# A nanobody against an Omnitrophota response regulatory domain

The binder covered a surface of the target made of a helix rich in aromatic and aliphatic side chains, the strand beside it, and the charged start of the following helix. The target was a response regulatory domain-containing protein from an unclassified Candidatus Omnitrophota bacterium. All structures and effects described here came from a computational model and remain unverified by measurement.

Target sequence: MAKILLVDDDVEFGIAFSKILKSEGHKPAVALNTAEGLKTLGKEKFDIIFADLSMPGENGLVLLEKSKKGFPDIPVVMITAFGDWDVYAKAIEKGAVKFVNKPVKKEEIVQIIKDVLAP

Starting nanobody: QVQLQESGGGLVQAGGSLRLSCAASGHTSSIELVGWFRQAPGKEREFVGAIRWIDGRTSYADSVKDRFTISRDNAKNTVYLEMNNLKPEDTAVYYCAALVITSPSGNSHTFSVYWGQGTQVTVSS

Predicted starting complex, target first:
């Protein structure tokens, strides 16, 4: 039903995330870094982006910023391992719509997608 | 669902003061924090300051740290931004945003961002 991009350098998380999305009738794509994620966004249309804030070198915030400039209609959900409100404030400033803390559960992913895509 | 409405904007002379309000309605019991942001014409939105709902702790951007104060009125579900010693560079549309717990179980694992519509502040020299 939805086409979903995950940008996260954790390969095992990407596999697990994709399995959950497929089981719920969605079409996942996975990028391991910001450059790969932006390239994928240029080639395919997506309904939602999930981006990991904990990727090295500020990759998560860079992805958020560039995707909002290039694809302003695609909602971005931030994944974080642990967040101080400074981290939330920077991501909110740049246009994040939701946050989910790791570990991420199937029911949380399902609810986030439902909420973000609700008319 | 949380709805936010800013008010209190207007025209003020440099060196003057203004208080903005951010009234929250809906499922306000799940608010984690409320932040103030601003956007000047031709510029990107920037953080001004925030208040944490549970304990009232505040944080401010360096550019406003000694001039702006954030407070809340729990009974009215309202957050205030008191702006003092205003400068022309403070001219912007001011927005409040709420970070709201939206986990299915109600724990602090999933958050949603809700925005107000904004209120204009114009500081004349």
């Amino acid at each position: 039903m939805a086409k979903i991009l995950l940008v996260d350098d954790d390969v095992e998380f990407g596999i697990a995330f994709s399995k959950i999305l497929k089981s719920e009738g969605h079409k996942p794509a996975v990028a391991l870094n910001t450059a790969e994620g932006l390239k994928t966004l240029g080639k395919e249309k997506f309904d939602i982006i999930f981006a990991d804030l904990s990727m090295p070198g500020e990759n998560g915030l860079v992805l958020l910023e560039k995707s909002k400039k290039g694809f302003p209609d695609i909602p971005v959900v931030m994944i974080t391992a642990f967040g101080d409100w400074d981290v939330y404030a920077k991501a909110i400033e740049k246009g994040a719509v939701k946050f989910v803390n790791k570990p991420v559960k199937k029911e949380e992913i399902v609810q986030i997608i439902k909420d973000v895509l609700a008319p | 669902q949380v709805q936010l409405q800013e008010s209190g904007g207007g025209l003020v002379q440099a060196g003057g003061s203004l208080r903005l309000s951010c009234a929250a309605s809906g499922h306000t019991s799940s608010i984690e924090l409320v932040g103030w942001f601003r956007q000047a014409p031709g510029k990107e939105r920037e953080f001004v300051g925030a208040i944490r709902w549970i304990d009232g702790r505040t944080s401010y951007a360096d550019s406003v740290k000694d001039r702006f104060t954030i407070s809340r009125d729990n009974a009215k579900n309202t957050v205030y931004l008191e702006m003092n010693n205003l400068k022309p560079e403070d001219t912007a549309v001011y927005y409040c945003a709420a970070l709201v717990i939206t986990s299915p179980s109600g724990n602090s694992h999933t958050f949603s961002v809700y925005w107000g519509q904004g209120t204009q502040v114009t500081v004349s020299s």

Numbering runs sequentially along each chain and follows no antibody scheme. Mutations always refer to the binder, and each candidate was compared with its parent, the best design up to that point.

## The central helix and neighbouring strand

The first candidate combined R57N in CDR2 with V113A in CDR3. R57 only grazed the target's W85, whereas V113 lay against target I92, V97 and F99. The pair was predicted to weaken binding greatly and was dropped. N57 found no lasting partner, and A113 kept its backbone hydrogen bond to V97 but packed only on I92. Alanine probably left this hydrophobic patch underfilled, although R57N may have contributed.

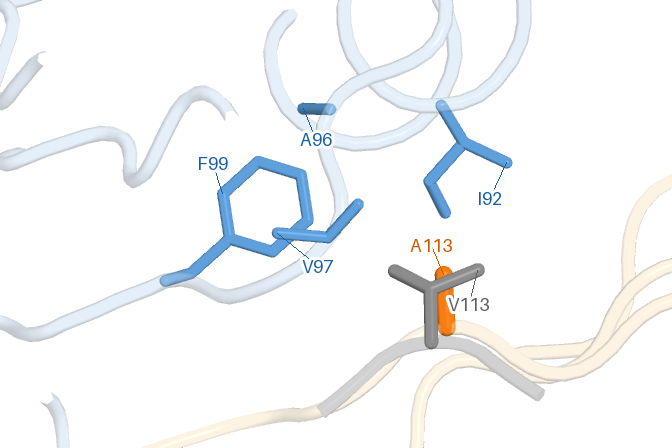
V113A near target I92, V97 and F99, with the old side chain in gray, the new one in orange and target residues in blue. Dashes in these pictures mark polar contacts in a single prediction; the discussion ignores those that don't recur across predictions.

S59V, L99K and S112L came next. On the target, CDR2's S59 touched W85, while in CDR3, L99 packed against Y88 and F99, and S112 hydrogen-bonded to K98. This combination was expected to reduce affinity sharply and was discarded. The model could not place the binder reliably, so no new contacts could be read. A lysine charge against aromatic rings was one plausible cause.

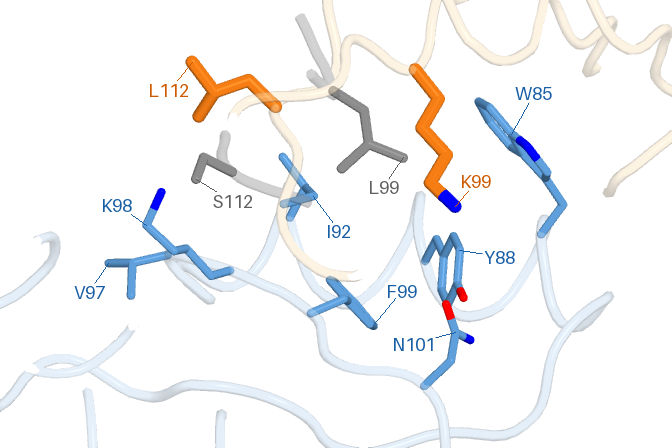
L99K and S112L, with target residues including Y88, K98 and F99.

Another candidate paired L33F in CDR1, where leucine touched the target's W85, with S112D, where serine bonded to the target's K98. It was predicted to strengthen binding and became the parent. F33 spanned target W85, Y88 and I92, and D112 formed a salt bridge with K98. Broader ring packing and charge pairing could both have helped.

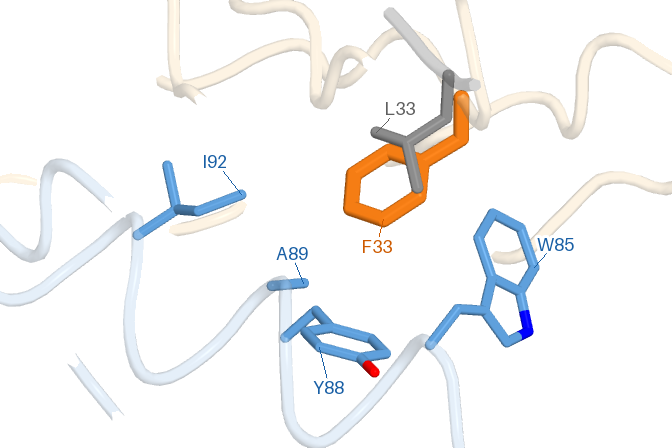
L33F beside target W85, Y88, A89 and I92.

## CDR3 and the charged edge

S30R in CDR1 was combined with P104S and D112Q in CDR3. Neither S30 nor P104 had a stable partner, and D112 held the salt bridge to the target's K98. Together they were expected to enhance affinity, and all three were carried forward. R30 still made no lasting contact, while Q112 hydrogen-bonded to K98 and the backbone of target V97. The backbone of S104 bonded to the target's E108, as did binder S103 and S105. These bonds may have outweighed the lost salt bridge and some lost packing by binder T110 and V113.

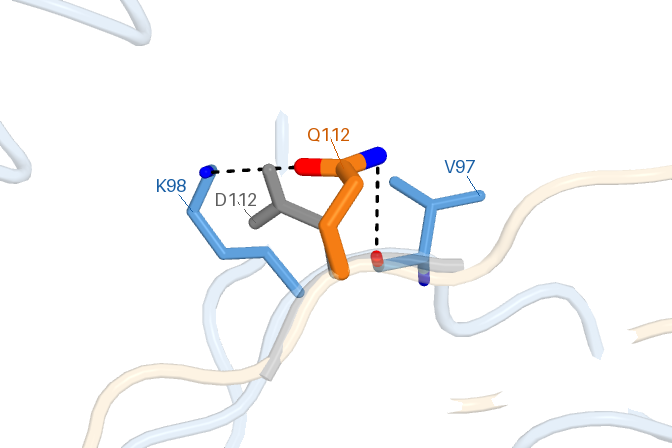
D112Q next to target V97 and K98.

## The approach to target W85

I51V shortened a CDR2 residue that merely brushed the target's W85. It was predicted to be harmless but no help, so the parent stayed. V51 had no persistent contact, suggesting that the original touch mattered little.

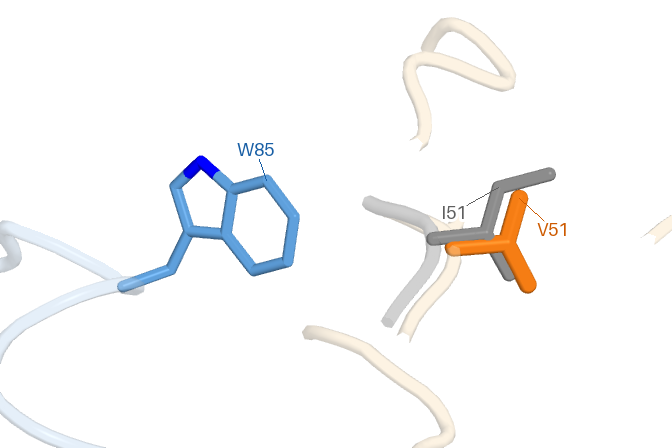
I51V and the target's W85.

## The loop facing target E108

S104P restored proline where the serine backbone bonded to the target's E108. The reversal was predicted to be harmful and was not kept. P104 made no stable contact, and binder S103 and S105 lost bonds to E108, despite new bonds farther along CDR3. Proline lacks a backbone NH and restricts loop shape, either of which could have disturbed this cluster.

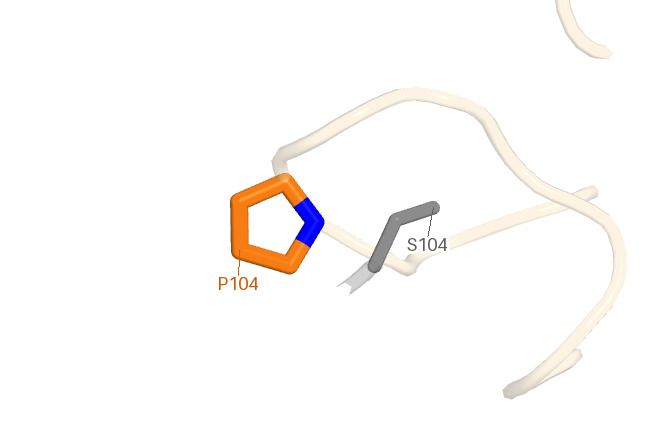
S104P, with the old binder laid onto the new pose and no target residue near enough to draw.

S104G removed the side chain of the same serine, whose backbone engaged the target's E108. Affinity was expected to fall, and serine remained. G104 preserved that bond, but binder S105 lost its own bonds to E108. Since both rigid proline and flexible glycine fell short, serine probably supported a loop shape that positioned its neighbours well.

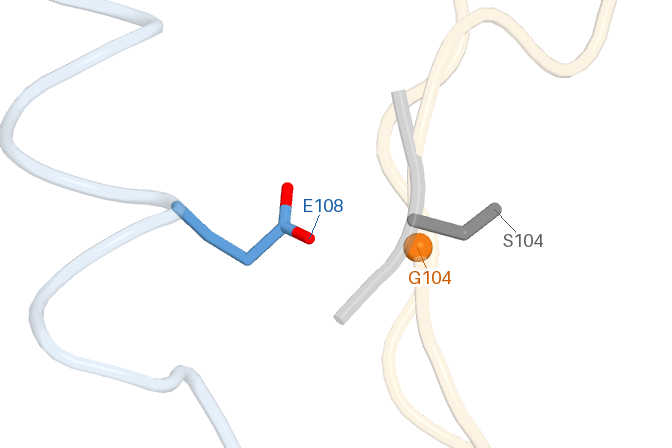
S104G beside the target's E108.

## The rim around target W85 and D86

S59W replaced the small CDR2 residue resting on the target's W85. This mutation was predicted to strengthen binding, giving a new parent. W59 packed against both W85 and target D86, and binder E32 and L99 also came to touch W85. The broad indole ring likely helped enclose the target's tryptophan. Binder A50 lost its contact with W85, and S104 its backbone bond to target E108, so that bond was apparently dispensable.

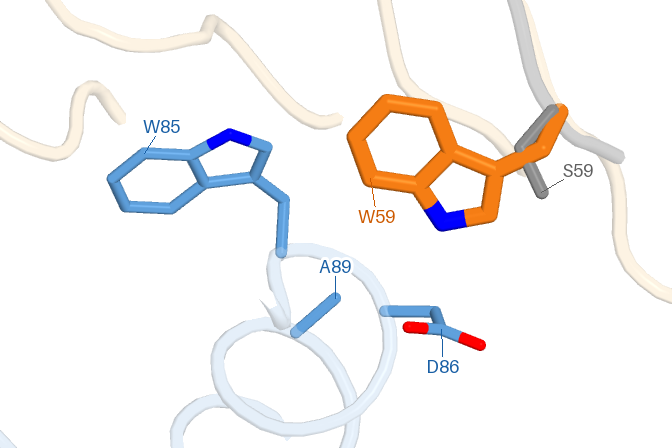
S59W with target W85, D86 and A89.

W59E put a carboxylate in place of the ring covering target W85 and D86. It was expected to reduce affinity, and tryptophan was retained. E59 made no lasting contact, and binder F33, L99 and F111 each lost some packing. Glutamate offered less nonpolar surface and may also have been repelled by D86.

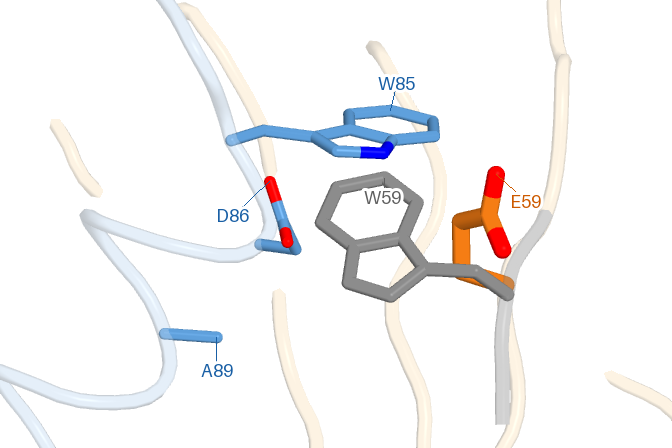
W59E with target W85, D86 and A89.

## The aromatic patch and adjoining backbone

F33L, W59S and F111L replaced three aromatic residues at once. On the target, F33 covered W85, Y88, A89 and I92, W59 covered W85 and D86, and CDR3's F111 reached F82, W85, Y88, F99 and N101. The set was predicted to be harmful and was rejected. L33 kept W85 and Y88, S59 only W85, and L111 only F82 and F99. The smaller side chains probably covered the patch less completely, though their separate costs were unknown.

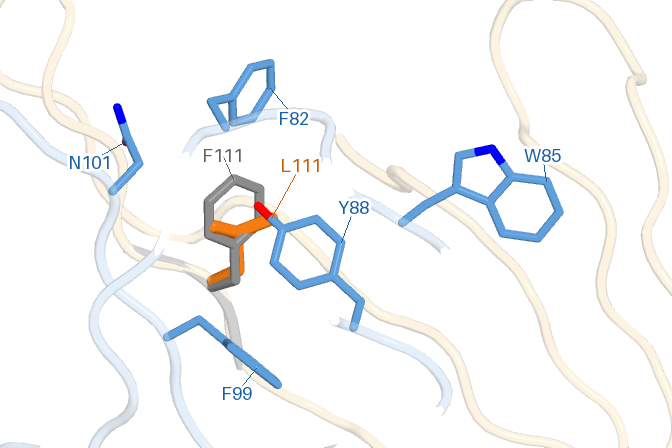
F111L among target F82, W85, Y88, F99 and N101.

T110L and F111M altered adjacent CDR3 positions. T110 touched target K98 and I112 and hydrogen-bonded to E108, while F111 sat among the target's aromatics. Weaker binding was predicted, leaving the parent in place. L110 packed against target V100, Q111 and I112 but could not replace the hydroxyl's bond. M111 touched target Y88, F99 and V100, losing F82, W85 and N101. Either loss could have outweighed the new packing.

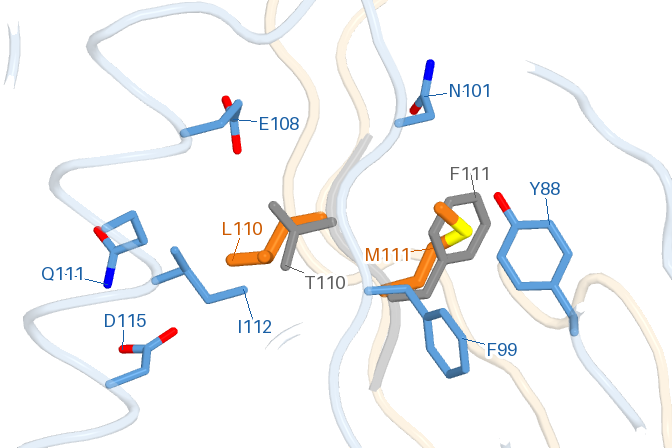
F111M and T110L, with target residues including Y88, F99, E108 and I112.

E32Q and F33I in CDR1 were tried with F111H. E32 leaned on the target's W85, which both phenylalanines touched as part of their wider contacts. A large drop in affinity was expected, and none was adopted. Q32 had no stable partner, I33 reached only W85, and H111 kept just the backbone bond to target F99. The smaller, more polar histidine ring seemed a poor match here, although reduced CDR1 packing could also explain the result.

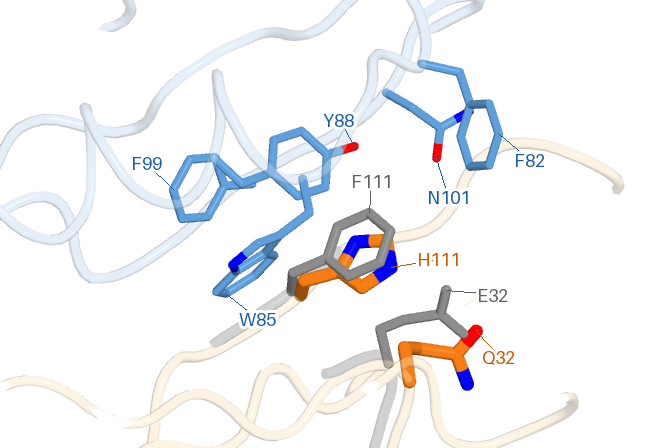
F111H and E32Q, with target aromatics F82, W85, Y88 and F99.

S104D was paired with F111L. By then S104 only skimmed the target's E108, while F111 still lay in the aromatic patch. The candidate was predicted to weaken binding severely and was set aside. L111 retained target F82, Y88 and F99 but lost W85 and N101. D104 made no lasting contact, and binder S105 lost its bonds to E108. An acid near that glutamate may have compounded the poorer packing.

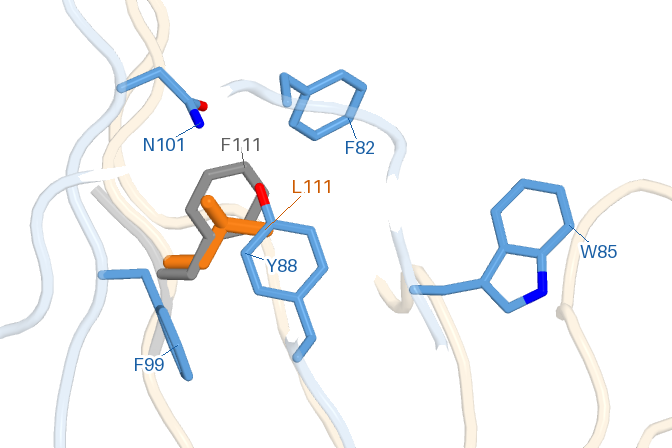
F111L with target F82, W85, Y88, F99 and N101.

In the candidate with F33L and H109A, the replaced phenylalanine had spanned the target's central helix, and the CDR3 histidine had packed on target F82 and N101. These mutations were predicted to be very harmful, so the parent stood. L33 touched only the target's W85. A109 kept its backbone bonds to N101 without the packing, and binder S103 and S105 lost their bonds to target E108. Backbone pairing apparently could not compensate for the two missing rings.

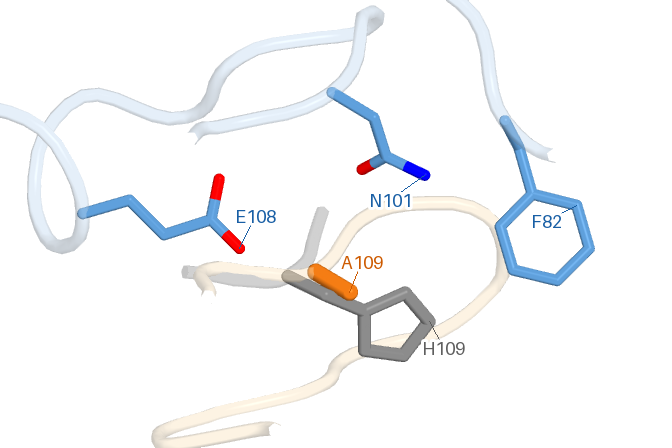
H109A near target F82, N101 and E108.

F33M and V113L changed the phenylalanine lying along target W85, Y88, A89 and I92, and the valine touching target I92 and V97. They were expected to reduce affinity substantially and were not retained. M33 reached only W85. L113 preserved valine's contacts, but binder H109 and F111 lost packing on target aromatics. Methionine may have covered the helix poorly, or the larger leucine may have shifted CDR3.

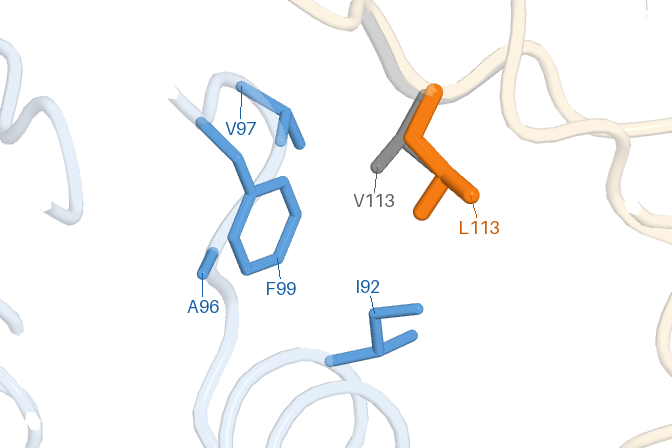
V113L beside target I92, V97 and F99.

## The whole interface

The best design was the S59W candidate, which differed from the start by S30R, L33F, S59W, P104S and S112Q. Its interface was modelled with confidence, and it was predicted to bind much more strongly than the starting nanobody.

Final nanobody: QVQLQESGGGLVQAGGSLRLSCAASGHTSRIEFVGWFRQAPGKEREFVGAIRWIDGRTWYADSVKDRFTISRDNAKNTVYLEMNNLKPEDTAVYYCAALVITSSSGNSHTFQVYWGQGTQVTVSS

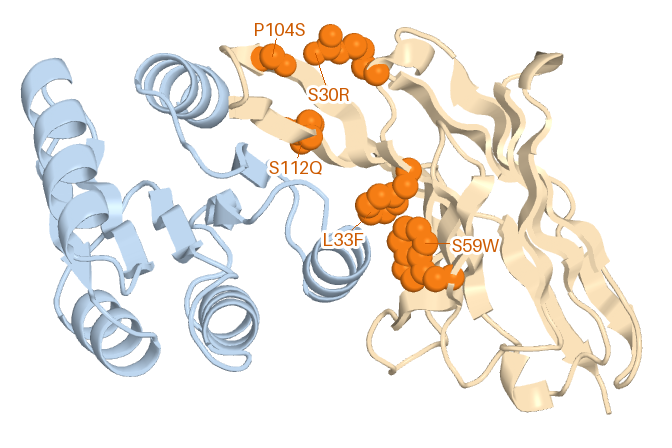
The final complex, with the target in pale blue, the binder in pale orange and side chains that differ from the start as orange spheres.

The predictions favored broad aromatic coverage of the target's F82, W85, Y88 and F99, supplied by binder F33, W59 and F111 with support from L99 and H109. Tryptophan at 59 had direct evidence, whereas the other positions were changed only in combinations. Binder V113 and the unmutated framework residues F37, F47 and W115 covered target A89, I92 and E93, while the CDR3 backbone paired with target V97, F99 and N101.

At the charged edge, the model favored small hydroxyl side chains at binder 103 to 105 and 110 near the target's E108, and a polar partner for target K98 at binder 112. It disfavored proline or glycine at 104 and glutamate at 59. Less certainly, it argued against an acid at 104, lysine at 99, resizing V113, or replacing the rings at 33, 109 and 111 with smaller or more flexible side chains.